Researcher: A single tryptophan stands out in the largely helical site on FlgN, a flagellar export chaperone from a Bdellovibrionales bacterium.

The target sequence is: MSNASTESSASVQLMKHSEELCRQLQECLRDERRALIEFRMEDMLQNNIRKQSLLGELLSTKKQLEAQLQVRFGTDTLRAVAESLVSAEKETWLEAVESWQREWEATRERCKLNQKFIQHSLKNLNLFAENFRRLLGVHSVYSKQGKEVDIQTEGAVLKAEY

The starting minibinder is: SIEEIAEELKKLFKENKDSPEKQLEIVSFVIGLAFYGPDEWLDVLGDLAEDLYDEVKDEDKEQVKDNLILLAAYITPKKLTVLMDN

Predicted complex (target, then binder):
Amino acid sequence: MSNASTESSASVQLMKHSEELCRQLQECLRDERRALIEFRMEDMLQNNIRKQSLLGELLSTKKQLEAQLQVRFGTDTLRAVAESLVSAEKETWLEAVESWQREWEATRERCKLNQKFIQHSLKNLNLFAENFRRLLGVHSVYSKQGKEVDIQTEGAVLKAEY
Amino acid sequence: SIEEIAEELKKLFKENKDSPEKQLEIVSFVIGLAFYGPDEWLDVLGDLAEDLYDEVKDEDKEQVKDNLILLAAYITPKKLTVLMDN
Repeated sequence: MSNASTESSASVQLMKHSEELCRQLQECLRDERRALIEFRMEDMLQNNIRKQSLLGELLSTKKQLEAQLQVRFGTDTLRAVAESLVSAEKETWLEAVESWQREWEATRERCKLNQKFIQHSLKNLNLFAENFRRLLGVHSVYSKQGKEVDIQTEGAVLKAEY
Repeated sequence: SIEEIAEELKKLFKENKDSPEKQLEIVSFVIGLAFYGPDEWLDVLGDLAEDLYDEVKDEDKEQVKDNLILLAAYITPKKLTVLMDN
């Protein structure tokens, strides 16, 4: 086998690994959404550990592929690699890129949905905290960049500050 | 720098261990930094969220803990989105 065939095969395996990580991320993100809907915070904790591990593996695989192919990671750049392959290898490579791209996009869309869903949940929890502070009459004071917080004065509520 | 801000917030959080209300205000500020700050801060803010959670994980501070769990969970998909939009 030629060196070009060997390098193409190794790069296909890296792309397939990235694709598998995307599938695992998608499952992890579905589990996260289920845990959030059911408010299972311990499951959220465990799931976040798994997400962080998968993120690290995905980044590592991205770097390995970039180093092996000498290209920036991306759909267009990965497709362009086919132009340097012999005809027998082009179809295999392009099929691998297409399969990877489908899983990458599905994962990306799931991430964006979960990001919005968790953001909404955080806003709701903070709304309750803000209402609690108003009921107690506490003052929340910004120091620049959070250097010091002083909640000594009653009357920091917006109504009391005019 | 964001690293200096994170260290000051961690120190302030520890100093207020007897006030869940002040601790929640600190967490709310960190949530704001994660929502509206630049993406370059996400690694630091993720580490901060974990450190703050470790400080209170064995305590009866459910609101503080829940916000920190969700904050950490928010930061990871935001980091993934940044990676994948590259």

How do they meet?

Modeller: The structures, and every verdict on whether binding rises, falls or holds, are computed rather than measured. The binder's fourth helix supplies most contacts, with its Met84 against that tryptophan, target Trp104. Throughout, substitutions are in the binder, and the residues they touch are the target's.

Researcher: Round 1 makes F35M in helix 2, with D66N and N67D in helix 4. What happens?

Modeller: Phe35 rests against Gln119, Leu122 and Lys123, and Asp66 against Phe39, while Asn67 touches Leu125 and hydrogen-bonds to Asn126. Predicted affinity decreases. The binder shifts, Asn66 moves to Met41, Met35 loses Lys123 and Asp67 lacks the hydrogen bond. Methionine may cover this surface less well than a ring.

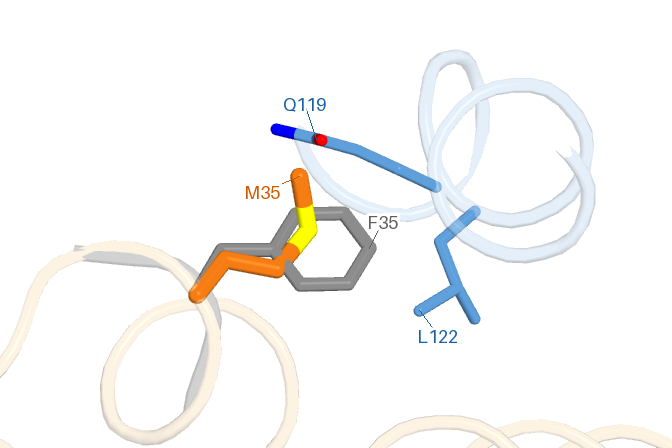
F35M near Gln119 and Leu122, with the old side chain gray (overlaid on the new pose), the new one orange and target residues blue. These views use one predicted model apiece and draw its polar contacts as dashes; the discussion ignores those that don't recur across predictions.

Researcher: What about F35L and L71K in round 2?

Modeller: Phe35 has those same partners, and Leu71, in helix 4, grazes Leu122. The pair is expected to reduce affinity greatly. No reliable binding pose emerges, so blaming the lost ring or the charge beside a target leucine is only inference.

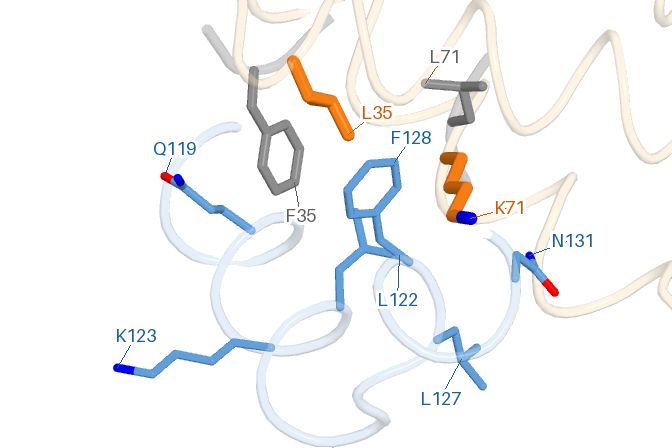
F35L and L71K, with target Gln119, Leu122, Lys123 and Phe128.

Researcher: Round 3 combines I5A, E25S and L80D.

Modeller: Ile5, in helix 1, has no steady partner, Glu25 in helix 2 forms a salt bridge with Arg133, and Leu80 in helix 4 nestles among Leu25, Leu55 and Cys111. These changes are predicted to be very harmful. The binder cannot be placed confidently, plausibly because burying aspartate among nonpolar side chains is costly.

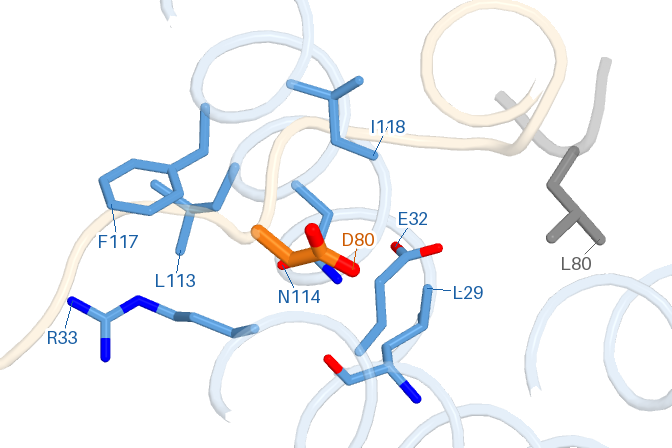
L80D overlaid on the earlier pose, near target Leu29, Asn114 and Ile118.

Researcher: And round 4, with L12E, L24F and I69N?

Modeller: Leu12 makes no lasting contact, Leu24 meets Ala129, and Ile69 covers Met41, Met44 and Leu45. The set is expected to hurt. In a shifted pose, Phe24 keeps Ala129, while Asn69 touches Leu45 and hydrogen-bonds to the Met41 backbone. That bond may not repay the lost hydrophobic packing.

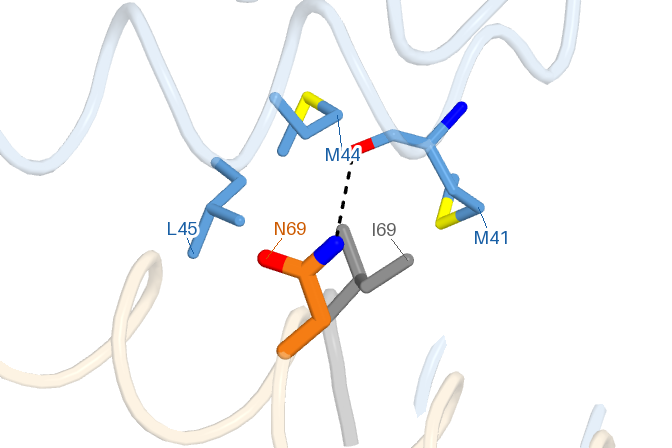
I69N beside target Met41, Met44 and Leu45.

Researcher: How does round 5 fare with F35T, L71F and A73M?

Modeller: Phe35 and Leu71 both border Leu122, and Ala73 has a backbone hydrogen bond with Lys51. Predicted affinity decreases sharply, with no dependable pose. Crowding by the larger helix 4 residues or removal of the Phe35 ring could be responsible.

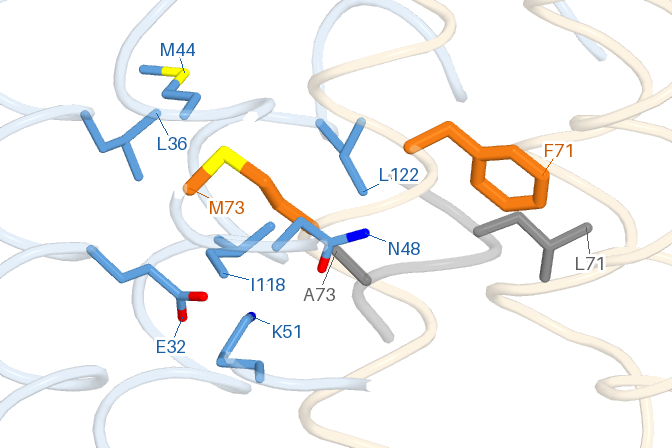
A73M and L71F, with target Met44, Asn48, Lys51 and Leu122.

Researcher: Round 6 pairs L12T with Y74F.

Modeller: Leu12 is off the interface, whereas Tyr74 lies along Gln115, Ile118, Gln119 and Leu122. The pair is predicted to be harmless, though it is not kept. Phe74 retains all but Leu122, suggesting that the ring matters more than the hydroxyl.

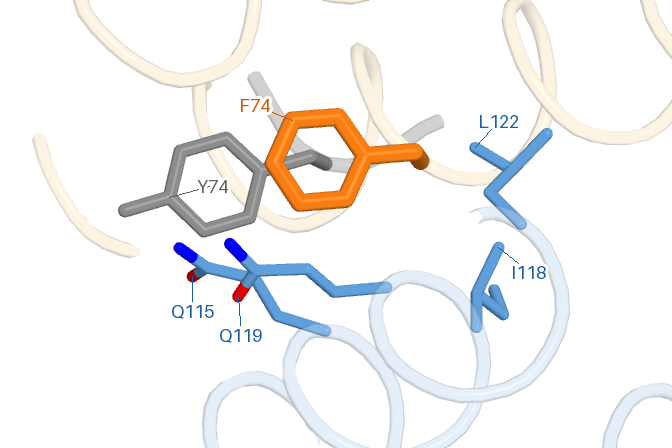
Y74F with target Gln115, Ile118, Gln119 and Leu122.

Researcher: What follows from I31Q, L70M and A73M in round 7?

Modeller: Ile31 touches Leu122, Leu70 spans Met41, Leu122 and Leu125, and Ala73 bonds with Lys51. The combination is expected to hurt badly, and the pose is uncertain. Both variants carrying Met73 behave this way, hinting at limited room there, although neither isolates it.

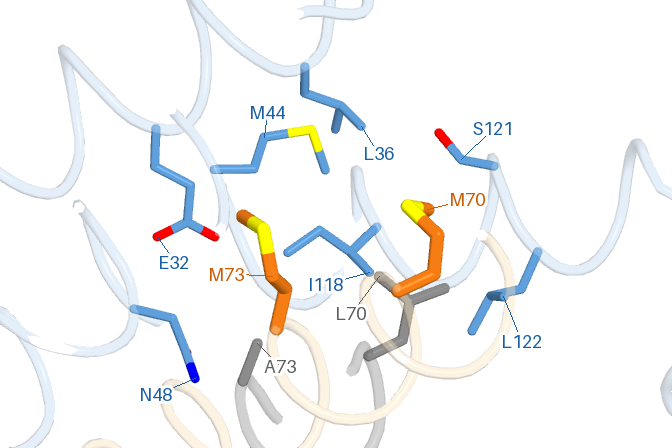
L70M and A73M, with target Met44, Asn48, Ile118 and Leu122.

Researcher: Round 8 puts I69L, T76S and M84L into helix 4.

Modeller: Ile69 covers Met41, Met44 and Leu45, Thr76 hydrogen-bonds to Asn48 and touches Lys51, and Met84 meets Trp104, Thr107 and Arg108. Predicted affinity decreases steeply. Leu69 loses Met44 but gains a backbone bond with Asn48, Ser76 bonds to Gln52 instead, and Leu84 keeps the same partners. Binder Asp85 also loses its salt bridge to Lys112. Exact side-chain shape may matter, but these contacts hardly explain so large a drop.

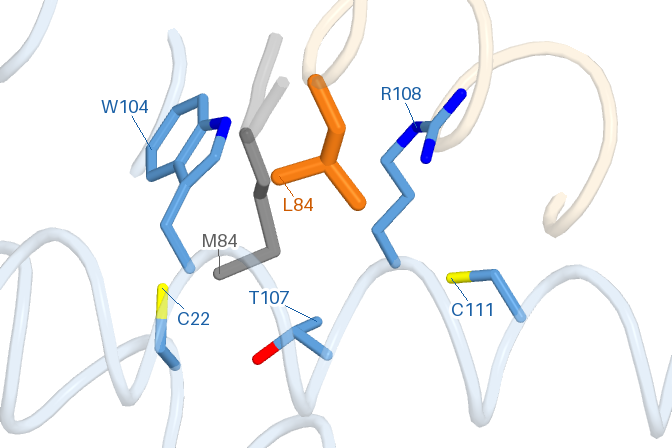
M84L beside target Trp104, Thr107 and Arg108.

Researcher: What do G32E, W41Y and N67A do in round 9?

Modeller: Gly32 in helix 2 and Trp41 in helix 3 lack steady contacts, while Asn67 engages Leu125 and Asn126. The trio is expected to enhance affinity, and this design replaces the start as the current lead. Ala67 only brushes Leu122, Glu32 and Tyr41 have no steady partners, and binder Thr76 gains Gln52 as the pose shifts. The binder may simply settle better.

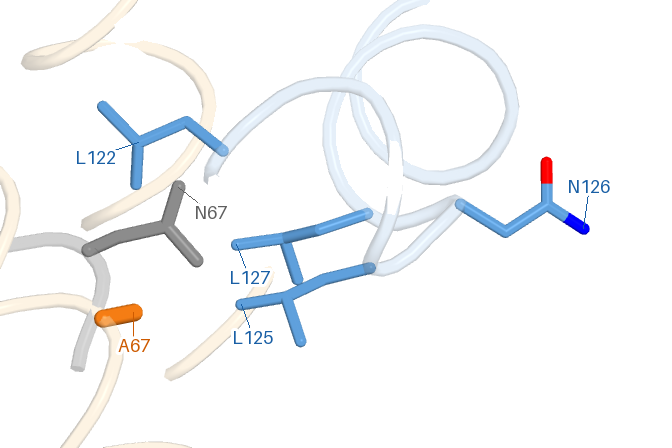
N67A near target Leu122, Leu125 and Asn126.

Researcher: Round 10 adds L33Q and A73S.

Modeller: Leu33 has no stable contact, and Ala73 has its backbone bond with Lys51. Predicted affinity increases, so both carry forward. Gln33 grazes Tyr162, Ser73 keeps the bond, and binder Ala72 gains a backbone bond with Asn48. A small polar residue may suit these polar neighbours, though the credit cannot be divided.

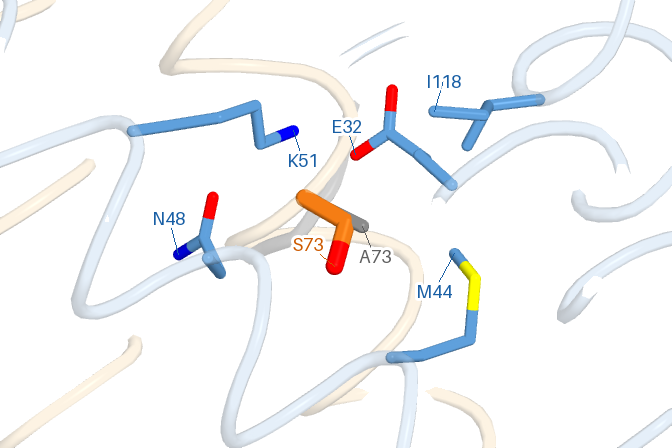
A73S among target Glu32, Asn48 and Lys51.

Researcher: And E7K, S28D and P77N in round 11?

Modeller: Glu7 is off the interface, Ser28 hydrogen-bonds to Asn126, and Pro77 touches Cys111 and Gln115. The set is predicted to be helpful and joins the current lead. Asp28 barely reaches Asn126, but Asn77 keeps proline's partners, adds Lys51 and hydrogen-bonds to target Glu32. Binder Leu80 gains Lys51, and Asp85 bridges to Lys112. Asparagine can donate hydrogen bonds where proline cannot, which may contribute.

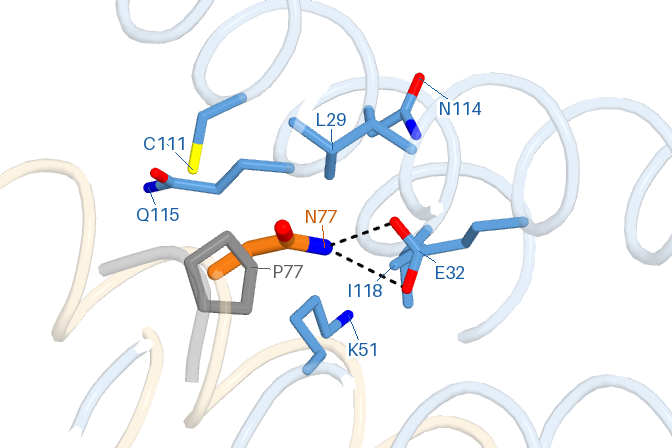
P77N with target Glu32, Lys51, Cys111 and Gln115.

Researcher: Round 12 tries L9E and S73A.

Modeller: Leu9, in helix 1, has no steady partner, and Ser73 has the backbone bond with Lys51. This is expected to reduce affinity substantially. The pose moves, Ala73 only skims its neighbours, and binder Phe35 and Lys78 lose Lys123 and Gln115, respectively. Earlier leads accommodate alanine here, so Glu9 may share the blame by disturbing the binder's fold.

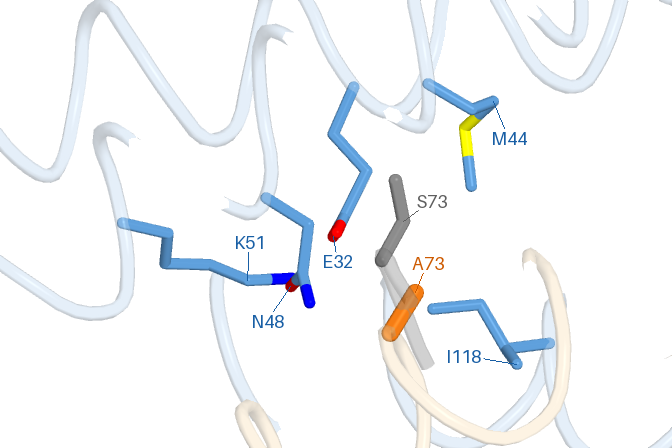
S73A among target Glu32, Met44, Asn48, Lys51 and Ile118.

Researcher: What about L70D with Y74F in round 13?

Modeller: Leu70 now contacts Met41, Ile118 and Leu122, and Tyr74 has its original partners. Predicted affinity is about unchanged, and the current lead stays. Phe74 keeps every contact, Asp70 loses only Met41, and binder Ala72 loses its bond with Asn48. Position 70 may be exposed enough to tolerate a charge.

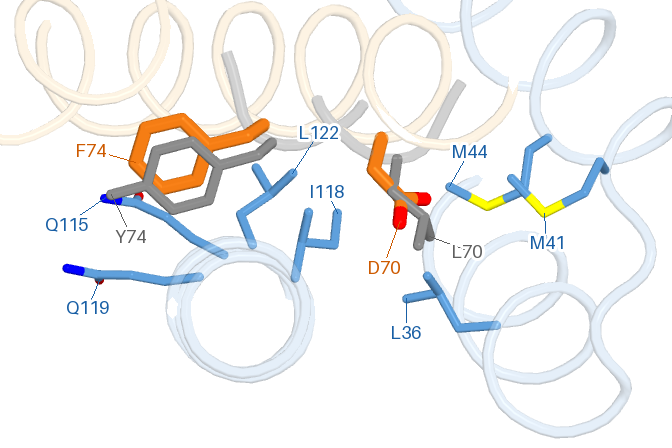
L70D and Y74F, with target Met41, Gln115, Ile118 and Leu122.

Researcher: Round 14 brings L71K, L80M and T81D.

Modeller: Leu71 grazes Leu122, Leu80 contacts Leu25, Lys51, Leu55 and Cys111, and Thr81 touches Lys112 and hydrogen-bonds to Gln115. Together they are predicted to be strongly harmful. Met80 loses Leu25, Asp81 loses the hydrogen bond, and Lys71 still grazes Leu122. As the binder shifts, its Glu50 and Tyr53 let go of Gln52 and Leu45, suggesting that a poorer fit in helix 4 spreads to helix 3.

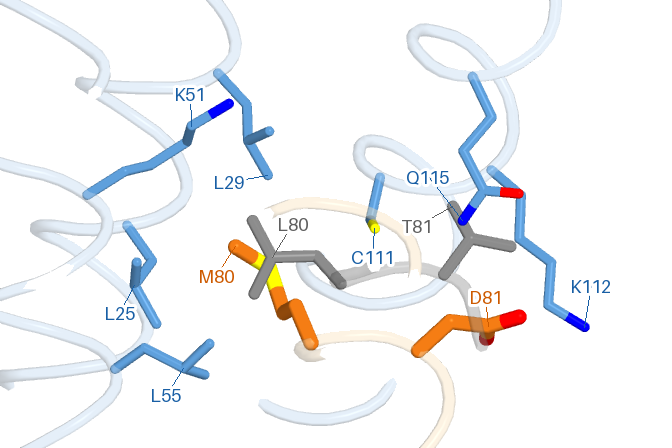
L80M and T81D, with target Leu25, Leu55, Lys112 and Gln115.

Researcher: How do L9A, K22L and K78R fare in round 15?

Modeller: Of the old residues, only Lys78 has a steady partner, Gln115. The changes are expected neither to help nor to hurt, and are not retained. Arg78 keeps that contact and the other two make none, which probably explains it.

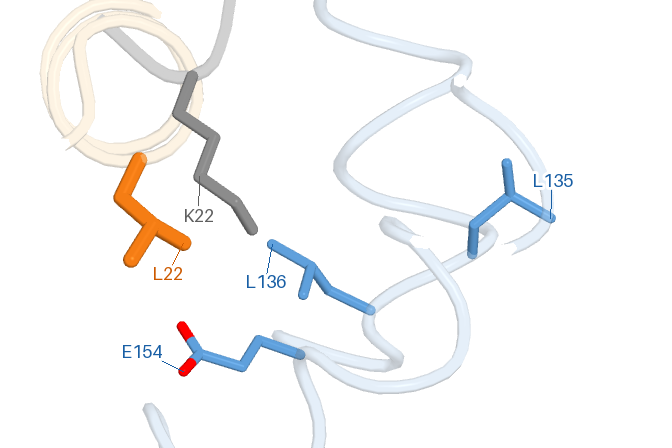
K22L with target Leu135, Leu136 and Glu154.

Researcher: Round 16 makes D28S, E32G and N77P, all starting residues.

Modeller: Asp28 brushes Asn126, binder Glu32 by now forms a salt bridge with Arg133, and Asn77 bonds to target Glu32 while touching Lys51, Cys111 and Gln115. The reversal is expected to reduce affinity. In a shifted pose, Ser28 regains its hydrogen bond, but Gly32 has no partner and Pro77 keeps only Cys111. Those losses seem to outweigh the recovered bond.

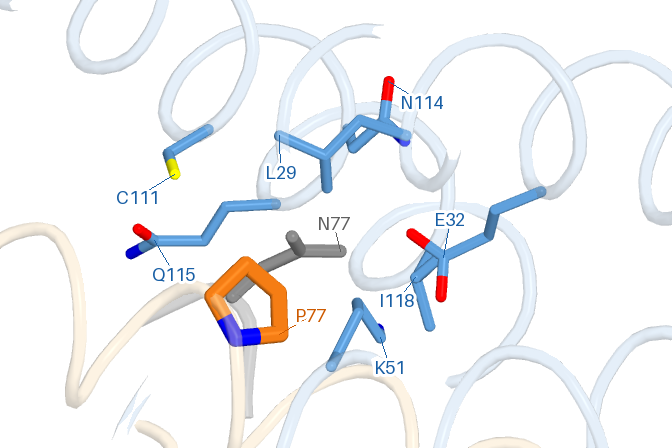
N77P with target Glu32, Lys51, Cys111 and Gln115.

Researcher: And I26A, D28L and D66E in round 17?

Modeller: Ile26 has no regular contact, Asp28 brushes Asn126, and Asp66 now rests on Met41. Predicted affinity decreases markedly. Ala26 reaches Phe132, Leu28 meets Leu127 and Glu66 adds Phe39, but binder Ile31, Phe35 and Glu50 lose Leu122, Lys123 and Gln52, respectively. The new contacts may draw the binder into a poorer position.

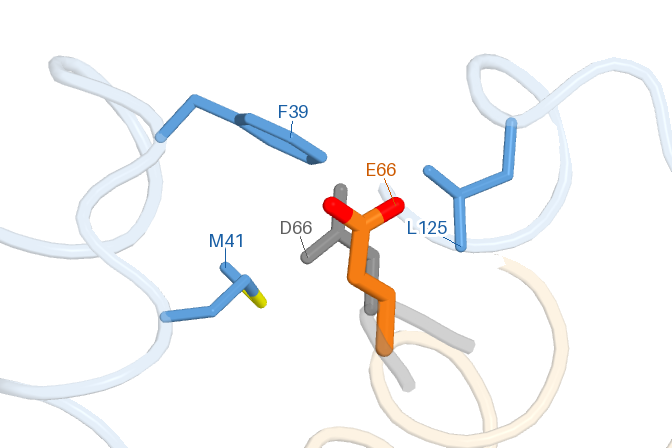
D66E near target Phe39, Met41 and Leu125.

Researcher: Which design comes out best overall?

Modeller: The round 11 design, carrying E7K, S28D, G32E, L33Q, W41Y, N67A, A73S and P77N. Its predicted affinity is far above the start's, and its interface is modelled with confidence.

Its sequence is: SIEEIAKELKKLFKENKDSPEKQLEIVDFVIEQAFYGPDEYLDVLGDLAEDLYDEVKDEDKEQVKDALILLASYITNKKLTVLMDN

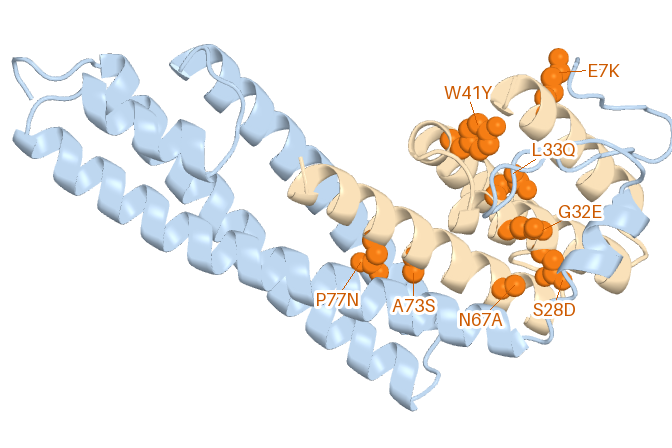
The final complex, with the target pale blue, the binder pale orange and side chains that differ from the start as orange spheres.

Researcher: So what does this target want from a binder?

Modeller: The predictions favor hydrophobic anchors along binder helix 4: Ile69 against Met41, Met44 and Leu45, a tyrosine or phenylalanine at 74 against Ile118, Leu80 against Leu25 and Leu55, and Met84 against Trp104. Between them they favor compact polar residues, namely Ser73, Thr76, Asn77 and Thr81. On helix 2, Ile31 and Phe35 cover target Leu122. Acidic residues meet the target's basic ones, binder Glu32 pairing with Arg133, and Asp85 with Arg108 and Lys112.

They disfavor bulk at binder position 73, charge at 80, a polar residue at 69, and replacing Phe35 or Leu71, while position 70 appears more forgiving. Because the substitutions come in groups, each single-position preference remains an inference.